Engineer: This site on a glutathione-dependent peroxiredoxin from Pseudomonadota mixes acidic, basic and aromatic side chains across helices and a loop. A binder has to cover that surface without stranding polar groups away from water. Ours is a 71-residue minibinder.

Target sequence: MKDQVPNVNFIYRIDGENIKKTTNDIFLNKKIVVFALPGAFTPTCSDYHLPSYEDNYDKIQKYGVDDIFCLSVNDSFVQNVWKKNSNVKKVNFIPDGNADFTKEMNMLTDRSETGMGMRSFRYSMYVDNKKIIKIFKDENSKFDVSDAGTMINFLKSLND

Starting binder: SDEEKKKLKEMLEVLEEILKMLKKARTELAEYQEENPGVDREAAKAIMRFLQAMEIMVIDMEEEIEKKLAQ

A model of the two together, with the target as the first chain:
Amino acid sequence: MKDQVPNVNFIYRIDGENIKKTTNDIFLNKKIVVFALPGAFTPTCSDYHLPSYEDNYDKIQKYGVDDIFCLSVNDSFVQNVWKKNSNVKKVNFIPDGNADFTKEMNMLTDRSETGMGMRSFRYSMYVDNKKIIKIFKDENSKFDVSDAGTMINFLKSLND
Amino acid sequence: SDEEKKKLKEMLEVLEEILKMLKKARTELAEYQEENPGVDREAAKAIMRFLQAMEIMVIDMEEEIEKKLAQ
């Protein structure tokens, strides 16, 4: 398992412009929760995973987390529409459209049988200043341990 | 008192078992929905949000009890 999040570039589409952001722009000197999933608009991701973190954003933040990011192997165009359609107001997004982050994390999975190509496994992690403190990885496309409740229970244990 | 602390610890054990059952129910619902895409999607979403809200409520209760035990 990696000790630090990988140094890569992400391309964001903001106000009609392509803006490069780096791993440091997201993680450096911050306490971050990431939840990663197979893709925008897919049923489990849209119905369960994303809402679990959106609904609990403020509670997670009370444990000292600076921000929560949803990561997927999708470009920013797709994620921007997904964010709007999901009425997400608090969770931010990481467009890993070239899969550089996901590949370096060893989290790539082949979703060709559903026509999705290479995507991310479902997981969540708590990252402190680029250091990976904990990963909760779901097996076999399940929605099991990567949810917000599991993350909250872990964060509670750190503050004990 | 020692008796009060014993009762609080017993309550934590009960809450942990409830949390395990809620997590299991949530996980099984998600797996069922994945395997059966024709199921009433809106009902499943509502049930899932309810289960997740109950998980958070149990975690909050545990946190409150743990604070009392730390006094």
């Amino acid at each position: 398992m990696k000790d630090q999040v990988p140094n890569v570039n992400f391309i964001y589409r903001i106000d009609g412009e392509n803006i490069k952001k780096t791993t440091n722009d997201i993680f450096l000197n911050k306490k971050i929760v990431v939840f990663a999933l197979p893709g925008a608009f897919t049923p489990t991701c849209s119905d369960y995973h994303l809402p679990s973190y959106e609904d609990n954003y403020d509670k997670i933040q009370k444990y000292g987390v600076d921000d929560i990011f949803c990561l997927s192997v999708n470009d920013s165009f797709v994620q921007n529409v997904w964010k709007k359609n999901s009425n997400v107001k608090k969770v931010n997004f990481i467009p890993d459209g070239n899969a550089d982050f996901t590949k370096e994390m060893n989290m790539l999975t082949d979703r060709s049988e559903t026509g999705m190509g290479m995507r991310s496994f479902r997981y969540s992690m708590y990252v402190d200043n680029k250091k990976i403190i904990k990963i909760f990885k779901d097996e076999n496309s399940k929605f099991d341990v990567s949810d917000a409740g599991t993350m909250i229970n872990f964060l509670k244990s750190l503050n004990d | 008192s020692d008796e009060e602390k014993k009762k609080l610890k017993e309550m934590l054990e009960v809450l942990e078992e409830i949390l395990k059952m809620l997590k299991k129910a949530r996980t099984e619902l998600a797996e069922y929905q994945e395997e059966n895409p024709g199921v009433d999607r809106e009902a499943a979403k509502a049930i899932m949000r309810f289960l997740q809200a109950m998980e958070i409520m149990v975690i909050d209760m545990e946190e409150e009890i743990e604070k009392k035990l730390a006094q």

Analyst: The structures and every effect on binding come from computation, and none is measured. The binder's first helix lies along the target loop around F143 and D144, while its second runs from target D47 toward K156.

Engineer: What happens with R26->N, K45->E and Q52->N?

Analyst: This mutant is predicted to bind far more weakly, so the start remains the working design. No reliable placement emerges, leaving the new contacts unknown. Binder R26 originally pairs with target D147 and hydrogen-bonds to the loop backbone, while binder K45 rests against target D47. Shortening the former and making the latter acidic could both hurt.

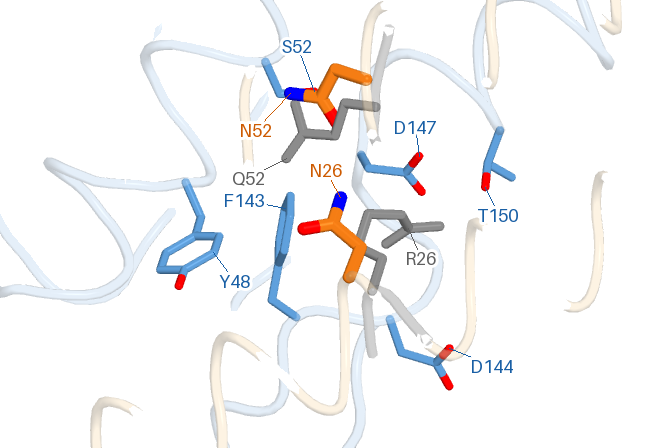
R26->N and Q52->N near target Y48, S52, D144 and D147, with old side chains gray, new ones orange and target residues blue. Dashes in these pictures mark polar contacts in a single prediction; the discussion ignores those that don't recur across predictions.

Engineer: And T27->V with E55->Y, one on each helix?

Analyst: Computed binding goes up, and both edits enter the working design. Binder E55 sits close to the similarly charged target D147, whereas the tyrosine lies against target G149. The valine gives up a hydrogen bond to target D144, which now pairs with binder K23. Relief of charge repulsion is a plausible cause, though neither edit is tested alone.

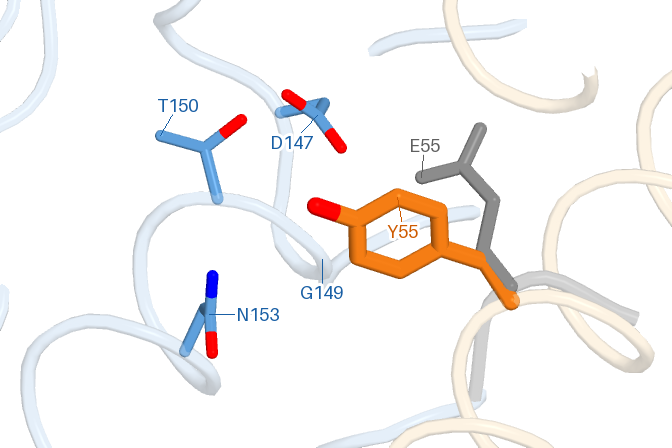
E55->Y beside target D147, G149, T150 and N153.

Engineer: How do R26->I, L29->I and M48->E fare?

Analyst: They are predicted to impair binding. Isoleucine at binder 26 loses the salt bridge to target D147 and the hydrogen bonds to the backbone of target F143 and D144, which a hydrocarbon side chain cannot supply. Binder 29 still grazes target Y48, and binder 48 still rests on it, so suspicion falls on position 26.

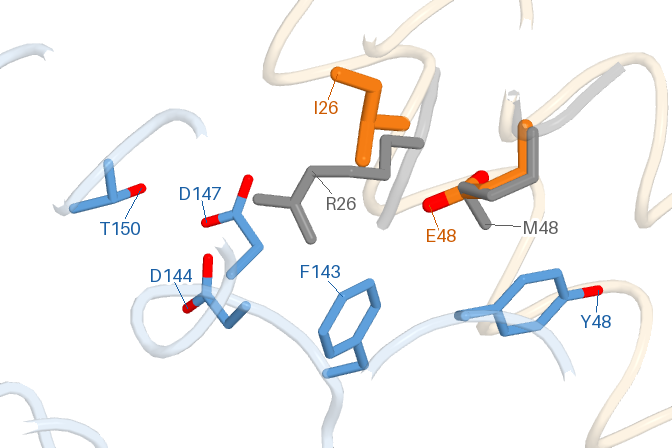
R26->I and M48->E with target Y48, F143, D144 and D147.

Engineer: What about I56->Q and E63->F on the second helix?

Analyst: Predicted binding falls sharply, and the complex is too uncertain to read. In the working design, I56 nestles against target K59 and I152, and E63 engages target K59, Y63 and K156. Putting an amide in a packing role and a nonpolar ring between lysines may suit neither spot.

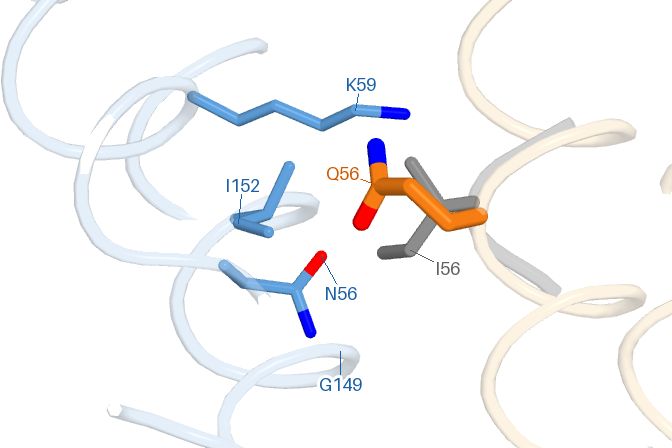
I56->Q among target N56, K59, G149 and I152.

Engineer: Suppose M48->E comes with R26->Q.

Analyst: Computed binding is essentially unchanged, and neither edit is kept. Binder Q26 preserves both hydrogen bonds to the target backbone without the salt bridge, while binder K23 shifts to target D147. That shift also occurs with isoleucine at 26, which suggests that the backbone bonds are the important difference, although L29->I clouds the comparison.

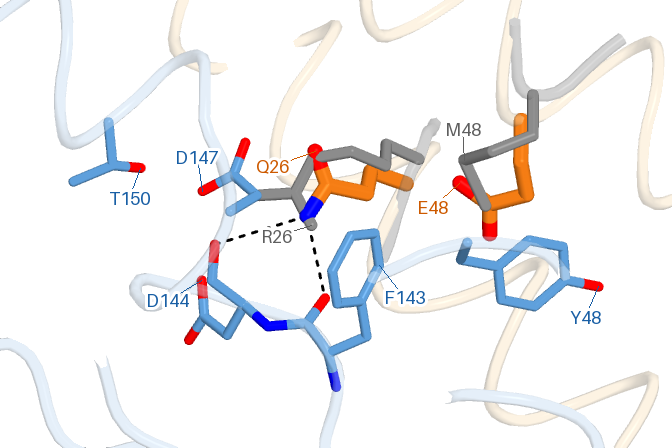
R26->Q and M48->E with target Y48, F143, D144 and D147.

Engineer: What do R26->N and I56->T give?

Analyst: The pair is expected to reduce affinity. Binder N26 only brushes target F143, and binder T56 loses the close fit against target K59 and I152. Asparagine has glutamine's amide but is one carbon shorter, so it probably cannot reach the backbone. Either loss could contribute.

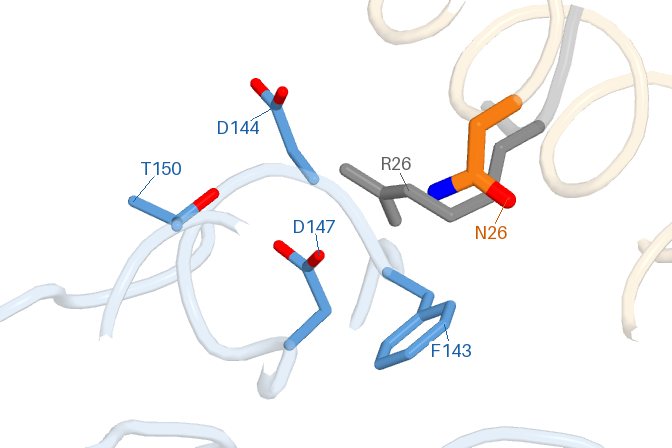
R26->N facing target F143, D144, D147 and T150.

Engineer: And R26->Y, A30->D and R49->K?

Analyst: That mutant is predicted to bind worse. Binder Y26 hydrogen-bonds to target D147 but no longer holds the loop backbone. Binder D30 trades packing against target Y48 for a hydrogen bond to target T44, bringing a charge near an aromatic surface. Binder K49 keeps the salt bridge to target D55, making it the least likely culprit.

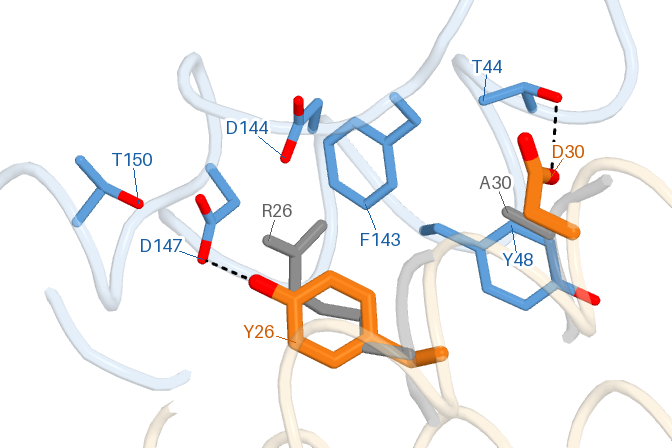
R26->Y and A30->D near target T44, Y48, F143 and D147.

Engineer: How about R26->K, A44->P and M57->K?

Analyst: Predicted binding holds level, so the working design stays. Like glutamine, lysine at binder 26 reaches the backbone of target F143 and D144, again suggesting a need for a long, flexible hydrogen-bond donor. Binder 44 remains at the fringe of target Y48, and binder 57 has no lasting contact either way.

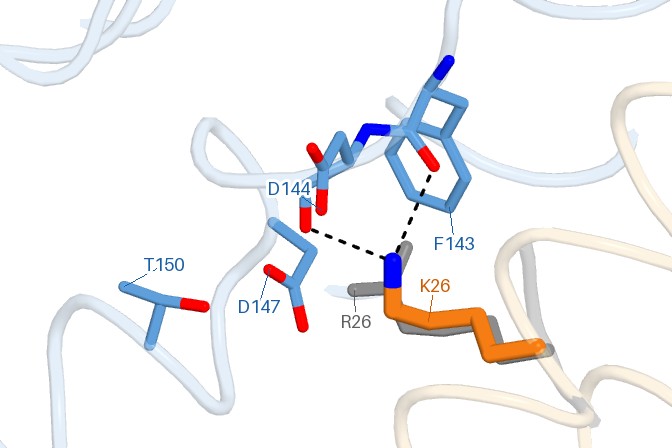
R26->K facing target F143, D144, D147 and T150.

Engineer: What follows from Q33->R and E63->D?

Analyst: There is no appreciable change in computed binding, and the edits are set aside. Binder R33 leaves target Y48 to pair with target D47. The shorter acid at binder 63 still touches target K156 but loses its bonds to target K59 and Y63. Those bonds may be dispensable, or gains elsewhere may offset them.

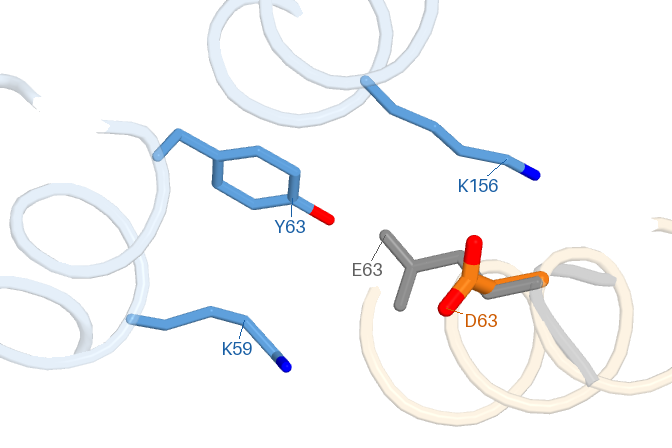
E63->D beside target K59, Y63 and K156.

Engineer: And Q52->M with E66->S, both on the second helix?

Analyst: This mutant is predicted to bind about as well, and is not carried forward. Binder 52 moves its packing from target S52 to target D147. Serine at binder 66 removes both an attraction to target K156 and a repulsion from target D160, which may cancel.

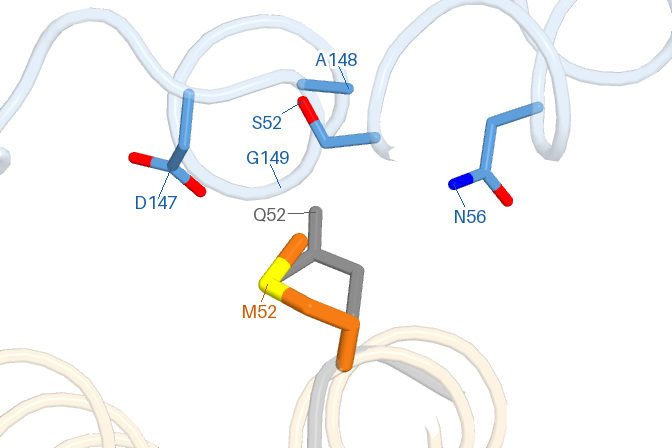
Q52->M near target S52, N56, D147 and G149.

Engineer: What of K45->H, Q52->L and E63->R?

Analyst: Computed binding goes down steeply. Binder H45 stays on target D47 and adds a hydrogen bond to its backbone, and binder L52 still meets target S52. Binder R63 keeps a bond to target Y63 but loses target K59 and K156. A positive charge between two lysines is the likeliest problem, though it is not isolated here.

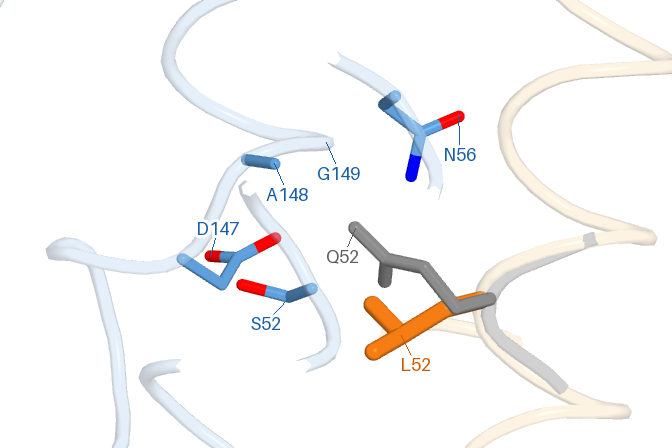
Q52->L near target S52, N56, D147 and G149.

Engineer: How do Q33->H, Q52->Y and E66->G compare?

Analyst: The mutant is predicted to bind more tightly and becomes the working design. Binder H33 adds a hydrogen bond to target Y48 while staying packed against it. Binder Y52 spans target S52 and D147, hydrogen-bonding to the latter. Both rings offer a flat surface with a polar group, which may suit this mixed site. Binder G66 makes no lasting contact, and the credit cannot be divided among the three.

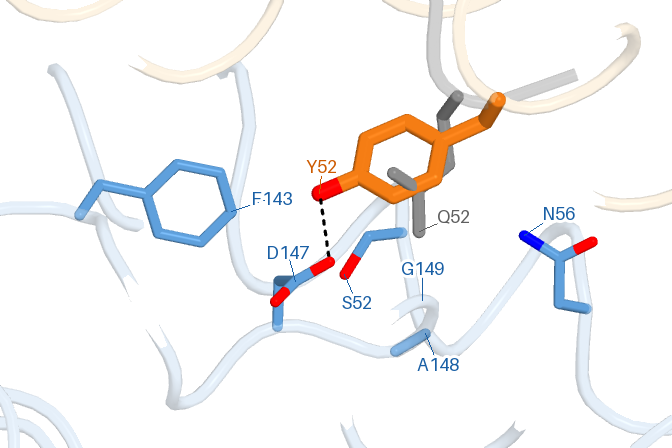
Q52->Y near target S52, N56, F143 and D147.

Engineer: What happens with K23->V and E63->N?

Analyst: Together they are predicted to impair binding. Each removes a salt bridge, from binder 23 to target D144 and from binder 63 to target K59. The asparagine still bonds to target Y63 and touches target K156, so lost charge pairing is a reasonable explanation.

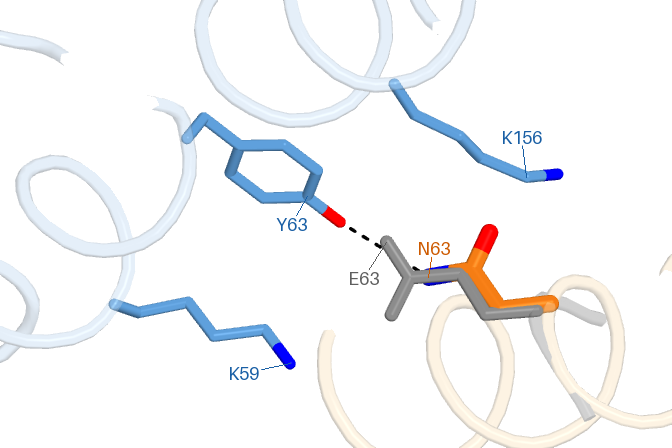
E63->N beside target K59, Y63 and K156.

Engineer: And E34->H, M48->Y and E62->D?

Analyst: These are expected to reduce affinity greatly, and no dependable arrangement is available to inspect. A rigid ring at binder 48 may not fit where flexible methionine lies on target Y48, and a shorter acid at binder 62 may miss target K156. Binder E34 has only glancing contacts, but its replacement could matter too.

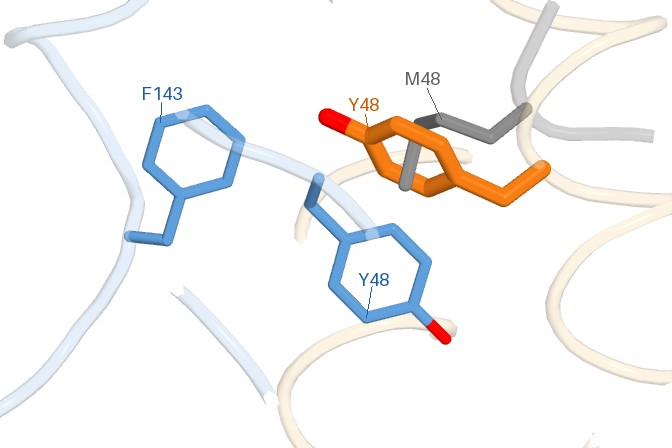
Binder M48->Y next to target Y48 and F143.

Engineer: What about L29->F and A44->S, one on each helix?

Analyst: The mutant is predicted to bind much worse. Both positions merely skim target Y48 before and after, so the contacts do not explain the drop.

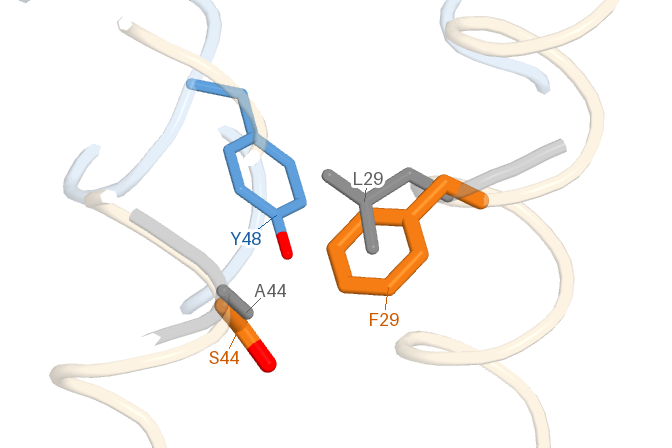
L29->F and A44->S around target Y48.

Engineer: How do V27->I, E31->R and Y55->L fare?

Analyst: Computed binding drops a long way. Binder I27 stays peripheral, R31 loses a faint contact with target K142, and L55 still covers target G149. Elsewhere, binder A30, I56 and I59 lose packing against target F143, I152 and N153, respectively. Both helices may sit less snugly, but no single edit can be blamed.

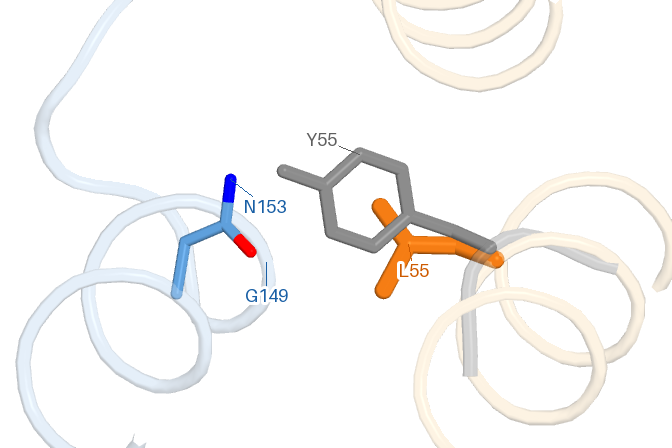
Y55->L beside target G149 and N153.

Engineer: What does E34->Q do, on the first helix?

Analyst: It is predicted to improve binding and joins the working design. The glutamate only brushes target T44 and S141, whereas glutamine hydrogen-bonds to T44 and the backbone of S141. As a lone edit, it earns the credit. The likely reason is that an amide can donate a hydrogen bond to a backbone carbonyl, which a carboxylate cannot.

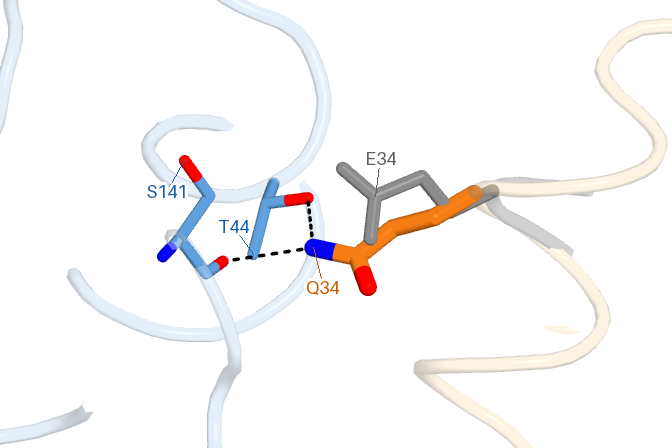
E34->Q beside target T44 and S141.

Engineer: Which design comes out best overall?

Analyst: The one carrying T27->V, Q33->H, E34->Q, Q52->Y, E55->Y and E66->G, which is predicted to bind far more tightly than the start.

Its sequence: SDEEKKKLKEMLEVLEEILKMLKKARVELAEYHQENPGVDREAAKAIMRFLYAMYIMVIDMEEEIGKKLAQ

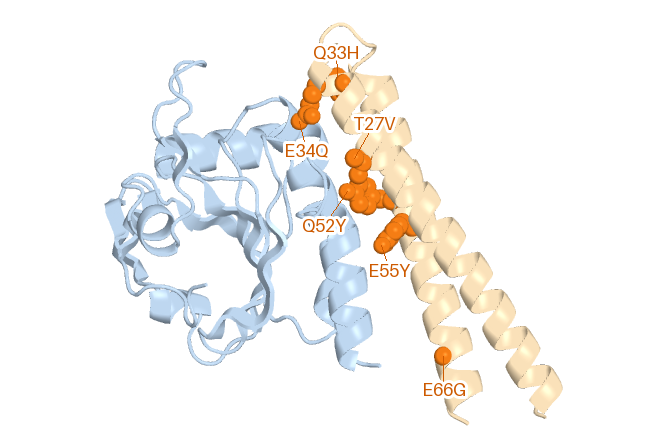
The final complex, with the target pale blue, the binder pale orange and side chains that differ from the start as orange spheres.

Engineer: So what does this target want from a binder?

Analyst: On the binder's first helix, the predictions favor donors that reach the target loop's backbone: arginine, lysine or glutamine at 26, and glutamine at 34. Around target Y48, they favor a design with small A30, hydrogen-bonding H33 and flexible M48. Along the second helix, they favor tyrosines at 52 and 55, nonpolar packing at 56 and 59, basic R41 and R49 opposite target D47 and D55, and acids at 60, 62 and 63 facing the target's lysines.

They disfavor short or nonpolar side chains at binder 26, polar ones at 56, and loss of the acid at 63, and they suggest keeping an acid away from 55. Only the preference at 34 rests on a single edit, and the others are inferred from combined edits and modelled contacts.